Client: My target is cytidylate kinase from Alphaproteobacteria: MKPIIITIDGEAASGKGTIAKFIKKEFNFFHIDSGMYYRKIAKIIIEKKIVLNKKKEISDFIEKYKKIDFTNNKSLRSLKISKKSSEIAKIKKIRNLINLNQKRLVKANLKKYPGFVIDGRDIGSVVFKNADIKLYINTNQKIRAKRRYKELIDRGERIIYSNVLNEIKIRDEKDKNRKYSPLIIPENAIIIDNSCNLQNTKKLIKNLIIKKLSNKSKNANKYRKK

My starting binder is this nanobody: QVQLQESGGGLVQAGGSLRVSCAASGRIGEPYGTAWFRQAPGKEREFLAAMSESDFTHYGDSVRGRFTISRDYAKNSVDLQLDGLRPEDTAVYYCAASDVPFVSALSDLFDYWGQGTQVTVSS

This is the structural model for those sequences.
């Protein structure tokens, strides 16, 4: 049977990663965190003081780092790495490198898992346009800022709330206004309002996925045009 | 058991406007999402607009800018304002709802449907 592909798109700190991990646990899906790819590249750029201002510099970076190990590393969630990842997400060749690696990872694991859940910002609109289920997580900007602020404080960052709120606003504008792969609601997406209780959102998403898969099975087996 | 009732349809000249309303009777679980669809004879059901419980809205491409979804708290209804009507907008307009707080263009995800209200646009 062909594996199921689920995409989860949404704004920064919308809760899509937590939801993706929940789906991984409930359905034994392979989880790809698209944002970690950008953060890993951002960390390399920061640590090695790489400059990516010209087409040749970008091309040389792509060639040198085309086989980046994307396993989880420490310190990928800092404010500095988050800001850099947002900057490099505008670079088309960087996006293409990451998209290619995500597709390769799915292909390499097709026989190991009943499905895949990929969370990001353009997964359902660009990377996996034909995914079986496309989720878009809508969360109030103020709530997203509070969630990010708590994360940073818990990590020991010295930050004030207004700076975090401003960073969220800037990131939302960058994601929505990118020329390449803007943050948009994918065609045929299921939009989930995650502005309230995240625990309740997990339960509702589980039931929605079961319902969607049940309806897909009925349509494939019984529904026939003409 | 939830029952949805559409109202406000009718006959209108091209370029005119109508307002269709969706009222729920009985108990809808909280939170829930509400959507408007239409279906012309011989055509597939078409998504028009949806509104979440928190008033997030989403519109189908063919009606963006002409149709406006809104909530009337006094009547406990979700309404669709139809402006700039054209003969090709002639259809039965359906309200749909689900116990899940989502907004979707996919009609098979909605559990509750109204009987529909006819909108006819003459040239």
């Amino acid at each position: 049977m062909k594996p199921i592909i689920i995409t989860i798109d949404g704004e920064a700190a919308s809760g899509k990663g937590t939801i993706a991990k929940f789906i991984k646990k409930e359905f034994n899906f392979f989880h790809i965190d698209s944002g970690m790819y950008y953060r890993k590249i951002a960390k390399i750029i920061i640590e090695k003081k790489i400059v990516l201002n010209k087409k040749k510099e970008i091309s040389d970076f792509i060639e040198k780092y085309k086989k980046i190990d994307f396993t989880n590393n420490k310190s990928l969630r800092s404010l500095k790495i988050s800001k850099k990842s947002s900057e490099i997400a505008k670079i088309k060749k960087i996006r293409n490198l990451i998209n290619l690696n995500q597709k390769r990872l799915v292909k390499a694991n097709l026989k190991k898992y009943p499905g895949f859940v990929i969370d990001g910002r353009d997964i359902g609109s660009v990377v996996f346009k034909n995914a079986d289920i496309k989720l878009y997580i809508n969360t109030n900007q103020k709530i997203r800022a509070k969630r990010r602020y708590k994360e940073l404080i818990d990590r020991g960052e010295r930050i004030i709330y207004s700076n975090v709120l401003n960073e969220i606003k800037i990131r939302d504008e960058k994601d929505k206004n990118r020329k390449y792969s803007p943050l948009i609601i994918p065609e045929n997406a299921i939009i989930i309002d995650n502005s309230c209780n995240l625990q309740n959102t997990k339960k509702l998403i589980k039931n929605l996925i079961i319902k969607k898969l049940s309806n897909k099975s009925k349509n494939a087996n019984k529904y026939r045009k003409k | 058991q939830v029952q949805l009732q559409e109202s406000g349809g009718g006959l209108v000249q091209a370029g005119g406007s109508l307002r269709v309303s969706c009222a729920a009777s009985g108990r809808i679980g909280e939170p829930y999402g509400t959507a408007w669809f239409r279906q012309a004879p011989g055509k597939e059901r078409e998504f028009l607009a949806a509104m979440s419980e928190s008033d997030f809205t989403h519109y189908g491409d063919s009606v963006r800018g002409r149709f406006t979804i809104s909530r009337d708290y006094a009547k406990n209804s979700v309404d669709l304002q139809l402006d700039g009507l054209r003969p090709e907008d002639t259809a039965v307009y359906y309200c749909a709802a689900s116990d899940v707080p989502f907004v979707s263009a996919l009609s098979d995800l909605f559990d509750y449907w109204g009987q529909g209200t006819q909108v006819t646009v003459s040239s």

Where does it sit?

Consultant: Every structure and binding outcome here comes from computation rather than experiment. Numbering runs sequentially along each chain, with no antibody scheme.

The nanobody's CDR3 loop lies along a target strand, where binder Val103 pairs backbone to backbone with target Ile191. Nearby CDR3 side chains cover target Ile190 on that strand and Leu204 and Leu208 on a helix. From CDR2, Ser52 and Ser54 hydrogen-bond to target Asp193, while Phe56 and His58 lie against the target's strands.

Client: What happens with Ser104Met in the binder?

Consultant: Ser104, in CDR3, rests against target Ile190. Predicted binding is reduced, so the starting sequence remains the working design. The mutant has no reliable pose to inspect, but methionine may be too long for a position so close to the strand.

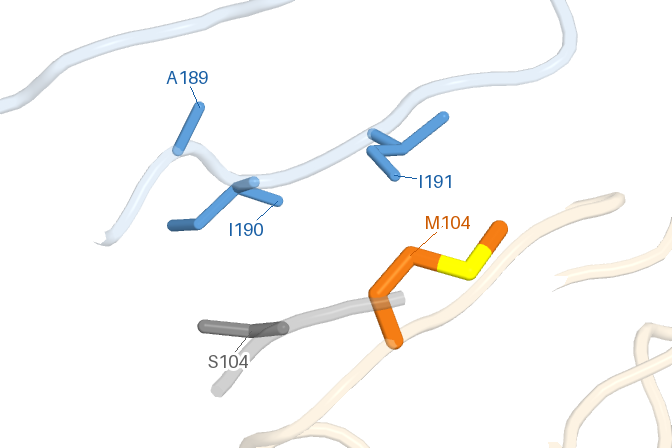
Ser104Met near target Ala189, Ile190 and Ile191, with the old side chain in gray, the new one in orange and target residues in blue. Here and below, any dashes link polar atoms that lie close in one sampled model; the text goes by what most predictions agree on, which may be fewer bonds.

Client: What about Phe56Arg?

Consultant: The Phe56 ring lies against target Asn138 and Ile191. The mutation is predicted to be harmful, and phenylalanine stays. This mutant cannot be placed with confidence either. A flexible, charged side chain is probably a poor substitute for a flat nonpolar ring on this surface.

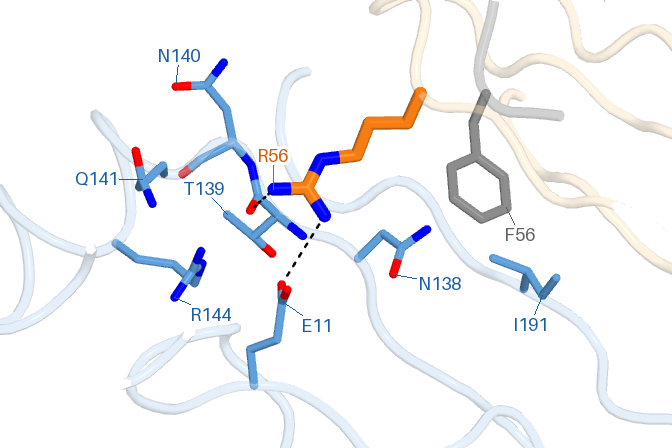
Phe56Arg among target residues including Asn138, Asn140, Arg144 and Ile191.

Client: And Ser104Thr?

Consultant: This again replaces the serine touching target Ile190. Predicted binding is improved, and Ser104Thr enters the working design. Threonine keeps that contact and adds a hydrogen bond to the backbone of target Ala189. Serine also has a hydroxyl, so threonine's extra methyl may help by holding the group in a suitable orientation.

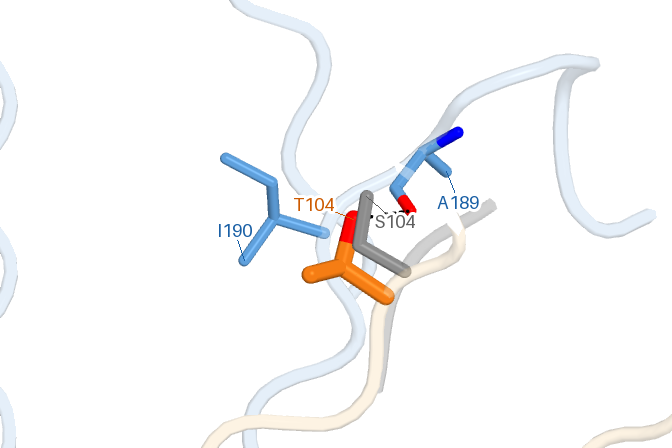
Ser104Thr beside target Ala189 and Ile190.

Client: How does Ser54Phe + Val100Ala + Leu106Ile fare?

Consultant: Binder Ser54 hydrogen-bonds to target Asp193, Val100 touches target Leu204, and Leu106 covers target Asn188 and Ile190. Predicted affinity is lower, so none of these mutations is kept.

Phe54 loses the hydrogen bond and only grazes Asp193. Ala100 and Ile106 keep the same partners, and binder Phe102 gains contact with target Leu208. The lost hydrogen bond is a plausible cause, but the three effects cannot be separated.

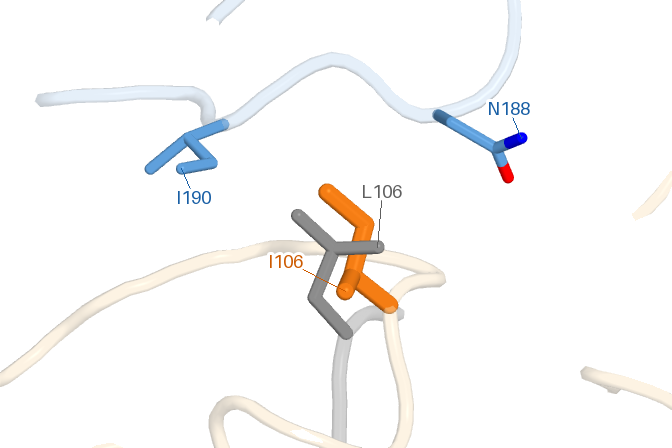
Leu106Ile, from the triple mutant, with target Asn188 and Ile190.

Client: What does Pro101Ala do?

Consultant: In the working design, Pro101 of CDR3 only brushes target Leu204. Predicted binding is essentially unchanged, and the working design stays as it is. Ala101 makes a similarly faint contact, now with target Asp193. Neither residue seems to contribute much in this setting.

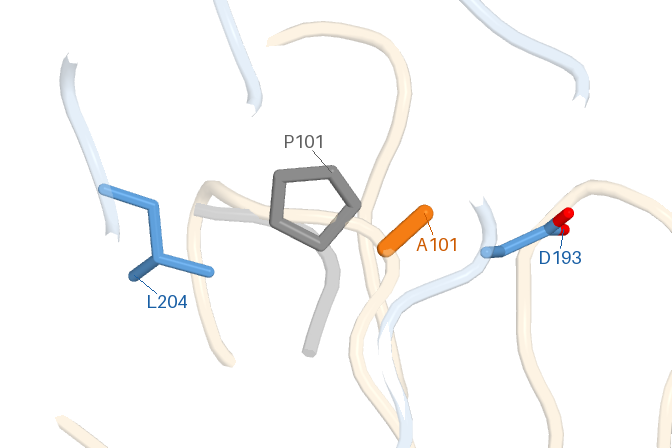
Pro101Ala with target Asp193 and Leu204.

Client: And Phe102Ile next door?

Consultant: Phe102 spans target Ile190 and Leu204, between strand and helix. The mutation is predicted to be harmless, though without a clear gain, and is not adopted. Isoleucine reaches both partners, which suggests that this spot needs nonpolar bulk and can do without a ring.

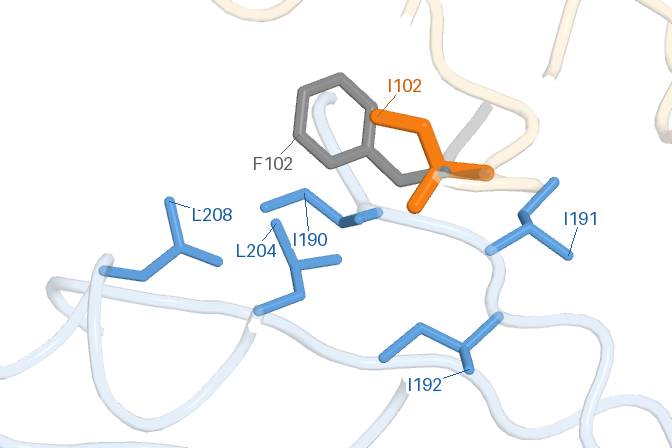
Phe102Ile with target Ile190, Ile191, Ile192, Leu204 and Leu208.

Client: What about Phe56Gly?

Consultant: This removes the ring that covers target Asn138 and Ile191. Predicted binding is far weaker, so Phe56 remains. No dependable pose emerges. Glycine offers no side chain for packing and may also loosen CDR2, and either effect could explain the loss.

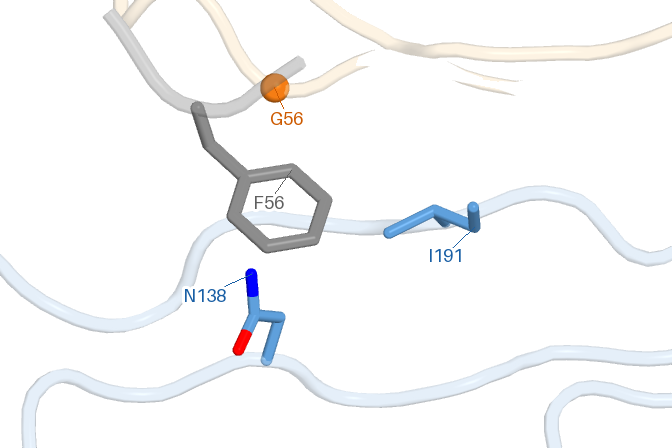
Phe56Gly beside target Asn138 and Ile191.

Client: How about Asp111Glu?

Consultant: Asp111, in CDR3, forms a salt bridge with target Lys211. Predicted affinity is about the same, and aspartate stays. Glutamate makes the same bridge, presumably because it keeps the negative charge and the flexible lysine accommodates the extra length.

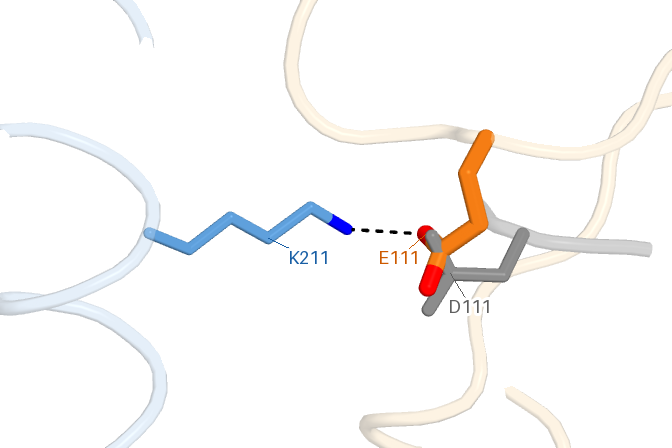
Asp111Glu with target Lys211.

Client: What happens with Pro101Ala + Phe102Ile + Val103Met?

Consultant: Pro101 skims target Leu204, Phe102 contacts target Ile190 and Leu204, and Val103 lies against target Ile191 while pairing with its backbone. Predicted binding is much stronger, and all three mutations join Thr104 in the working design.

Ala101 now sits against target Asp193 and forms a backbone-to-backbone hydrogen bond with it. Ile102 and Met103 preserve their predecessors' contacts. In CDR2, Ser54 adds a backbone hydrogen bond to Asp193, while Phe56 leaves Ile191 and gains target Thr139 and Asp193.

Unlike proline, alanine has a backbone NH to donate, which could extend the pairing along the strand. Yet Pro101Ala and Phe102Ile are each neutral alone, and there is no Val103Met single mutant. The gain could come from methionine or from the mutations settling the loop together.

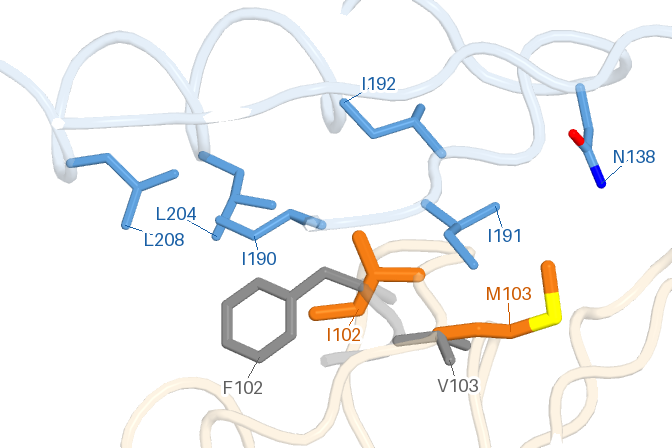
Phe102Ile + Val103Met, from the triple mutant, with target residues including Ile190, Ile191 and Leu204.

Client: What does Leu109Ser do?

Consultant: Leu109, in CDR3, nestles against target Ile190 and Leu208. The mutation is predicted to be very harmful, and leucine is retained. The mutant's placement is uncertain, but a small polar serine would probably leave those hydrophobic target side chains poorly covered.

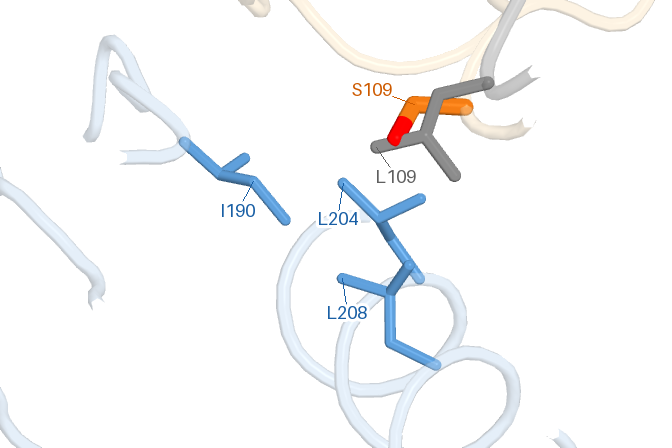
Leu109Ser with target Ile190, Leu204 and Leu208.

Client: And Phe56Tyr?

Consultant: Phe56 now touches target Asn138, Thr139, Asn140 and Asp193. Predicted affinity is lower with tyrosine, so the working design keeps phenylalanine. Of those partners, Tyr56 retains only Asp193. The added hydroxyl may not fit where the ring sits, displacing it from the rest. An aromatic ring alone is apparently not enough.

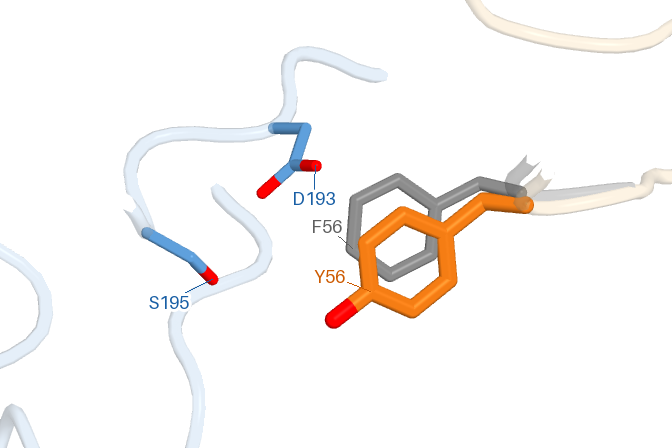
Phe56Tyr near target Asp193 and Ser195, with the old binder laid onto the new pose.

Client: How does Thr104Val fare?

Consultant: Thr104 hydrogen-bonds to the backbone of target Ala189 and touches target Ile190. Predicted binding is greatly reduced, and threonine stays. There is no trustworthy pose, but valine has nearly the same shape with a methyl replacing the hydroxyl. That points to the hydrogen bond as the likely reason threonine suits this position.

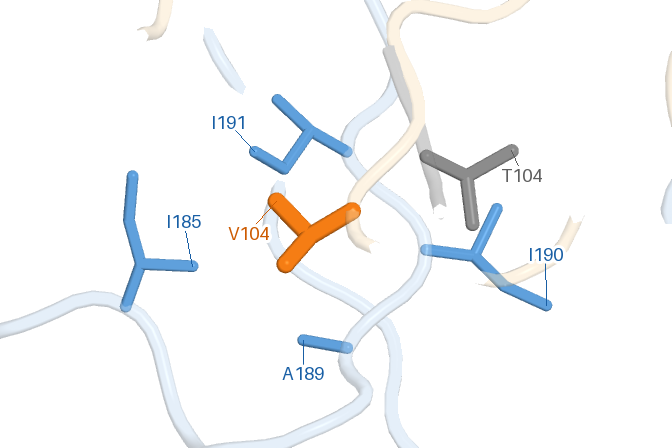
Thr104Val with target Ile185, Ala189, Ile190 and Ile191.

Client: What about Glu53Asp?

Consultant: Glu53, in CDR2, has only glancing contact with target Asp193 and Cys196. Predicted binding is effectively unchanged, so the mutation is not carried forward. Asp53 just grazes Asp193, and binder Val100 picks up target Thr201. Exchanging one acid for another probably matters little at so loosely engaged a position.

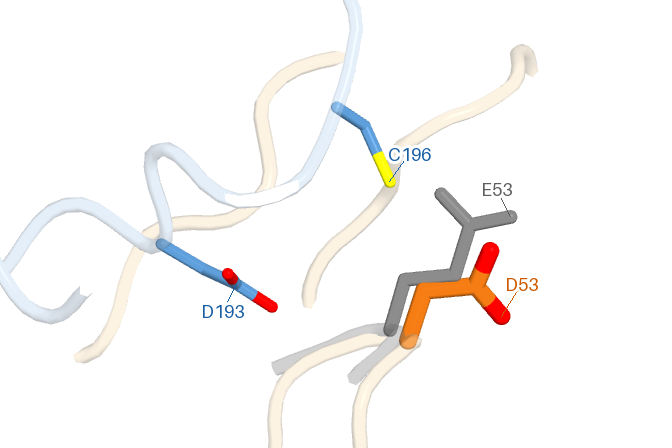
Glu53Asp with target Asp193 and Cys196.

Client: And Ser98Thr?

Consultant: Ser98, in CDR3, makes no consistent contact with the target. The mutation is predicted to be helpful and enters the working design. Thr98 has no steady target partner either. Elsewhere, binder Val100 gains target Thr201 and Ile102 gains target Ile192, while Thr104 loses its packing against target Ile190.

Threonine may adjust the loop's shape, but the contacts do not settle the cause. The Thr201 contact also appears with Glu53Asp, without a predicted benefit.

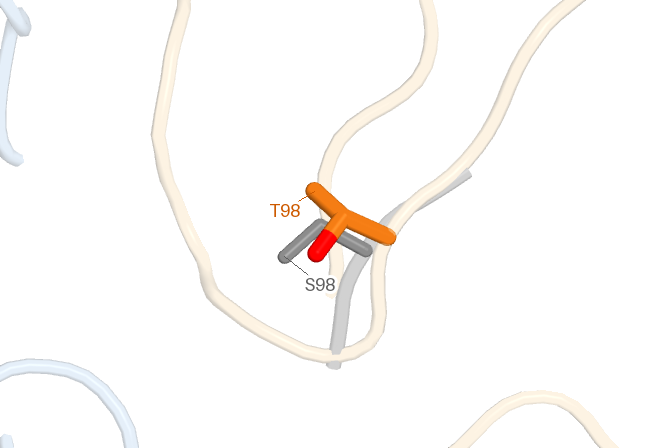
Ser98Thr, with no target residue close enough to be drawn.

Client: Which design comes out best overall?

Consultant: The one carrying Ser98Thr + Pro101Ala + Phe102Ile + Val103Met + Ser104Thr. Its predicted binding is far stronger than that of the starting nanobody, and its interface is modelled with confidence.

Its sequence is: QVQLQESGGGLVQAGGSLRVSCAASGRIGEPYGTAWFRQAPGKEREFLAAMSESDFTHYGDSVRGRFTISRDYAKNSVDLQLDGLRPEDTAVYYCAATDVAIMTALSDLFDYWGQGTQVTVSS

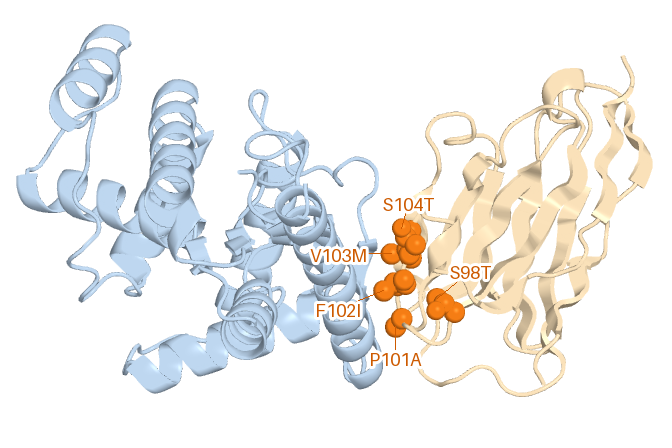
The whole final complex, with the target in pale blue, the binder in pale orange and side chains that differ from the start as orange spheres.

Client: So what does this target want from a binder?

Consultant: The predictions favor a CDR3 that hydrogen-bonds along the target's backbone: binder Ala101 to target Asp193, Met103 to target Ile191, and the Thr104 hydroxyl to target Ala189. Ala101 and Met103 are supported only as a set with Ile102, while Thr98 seems to help indirectly.

They also favor nonpolar cover over target Ile190 and the neighboring helix, with leucine at binder position 109 and a bulky hydrophobic residue at 102. In CDR2, they favor phenylalanine at 56, with Ser52 and Ser54 left in place to hydrogen-bond to target Asp193. Either acidic residue is tolerated at binder positions 53 and 111.

In the binder, they argue against arginine, glycine or tyrosine at 56, methionine or valine at 104, serine at 109, and the combination Ser54Phe + Val100Ala + Leu106Ile. At 56 and 104, even adding or replacing a single hydroxyl is enough to weaken predicted binding.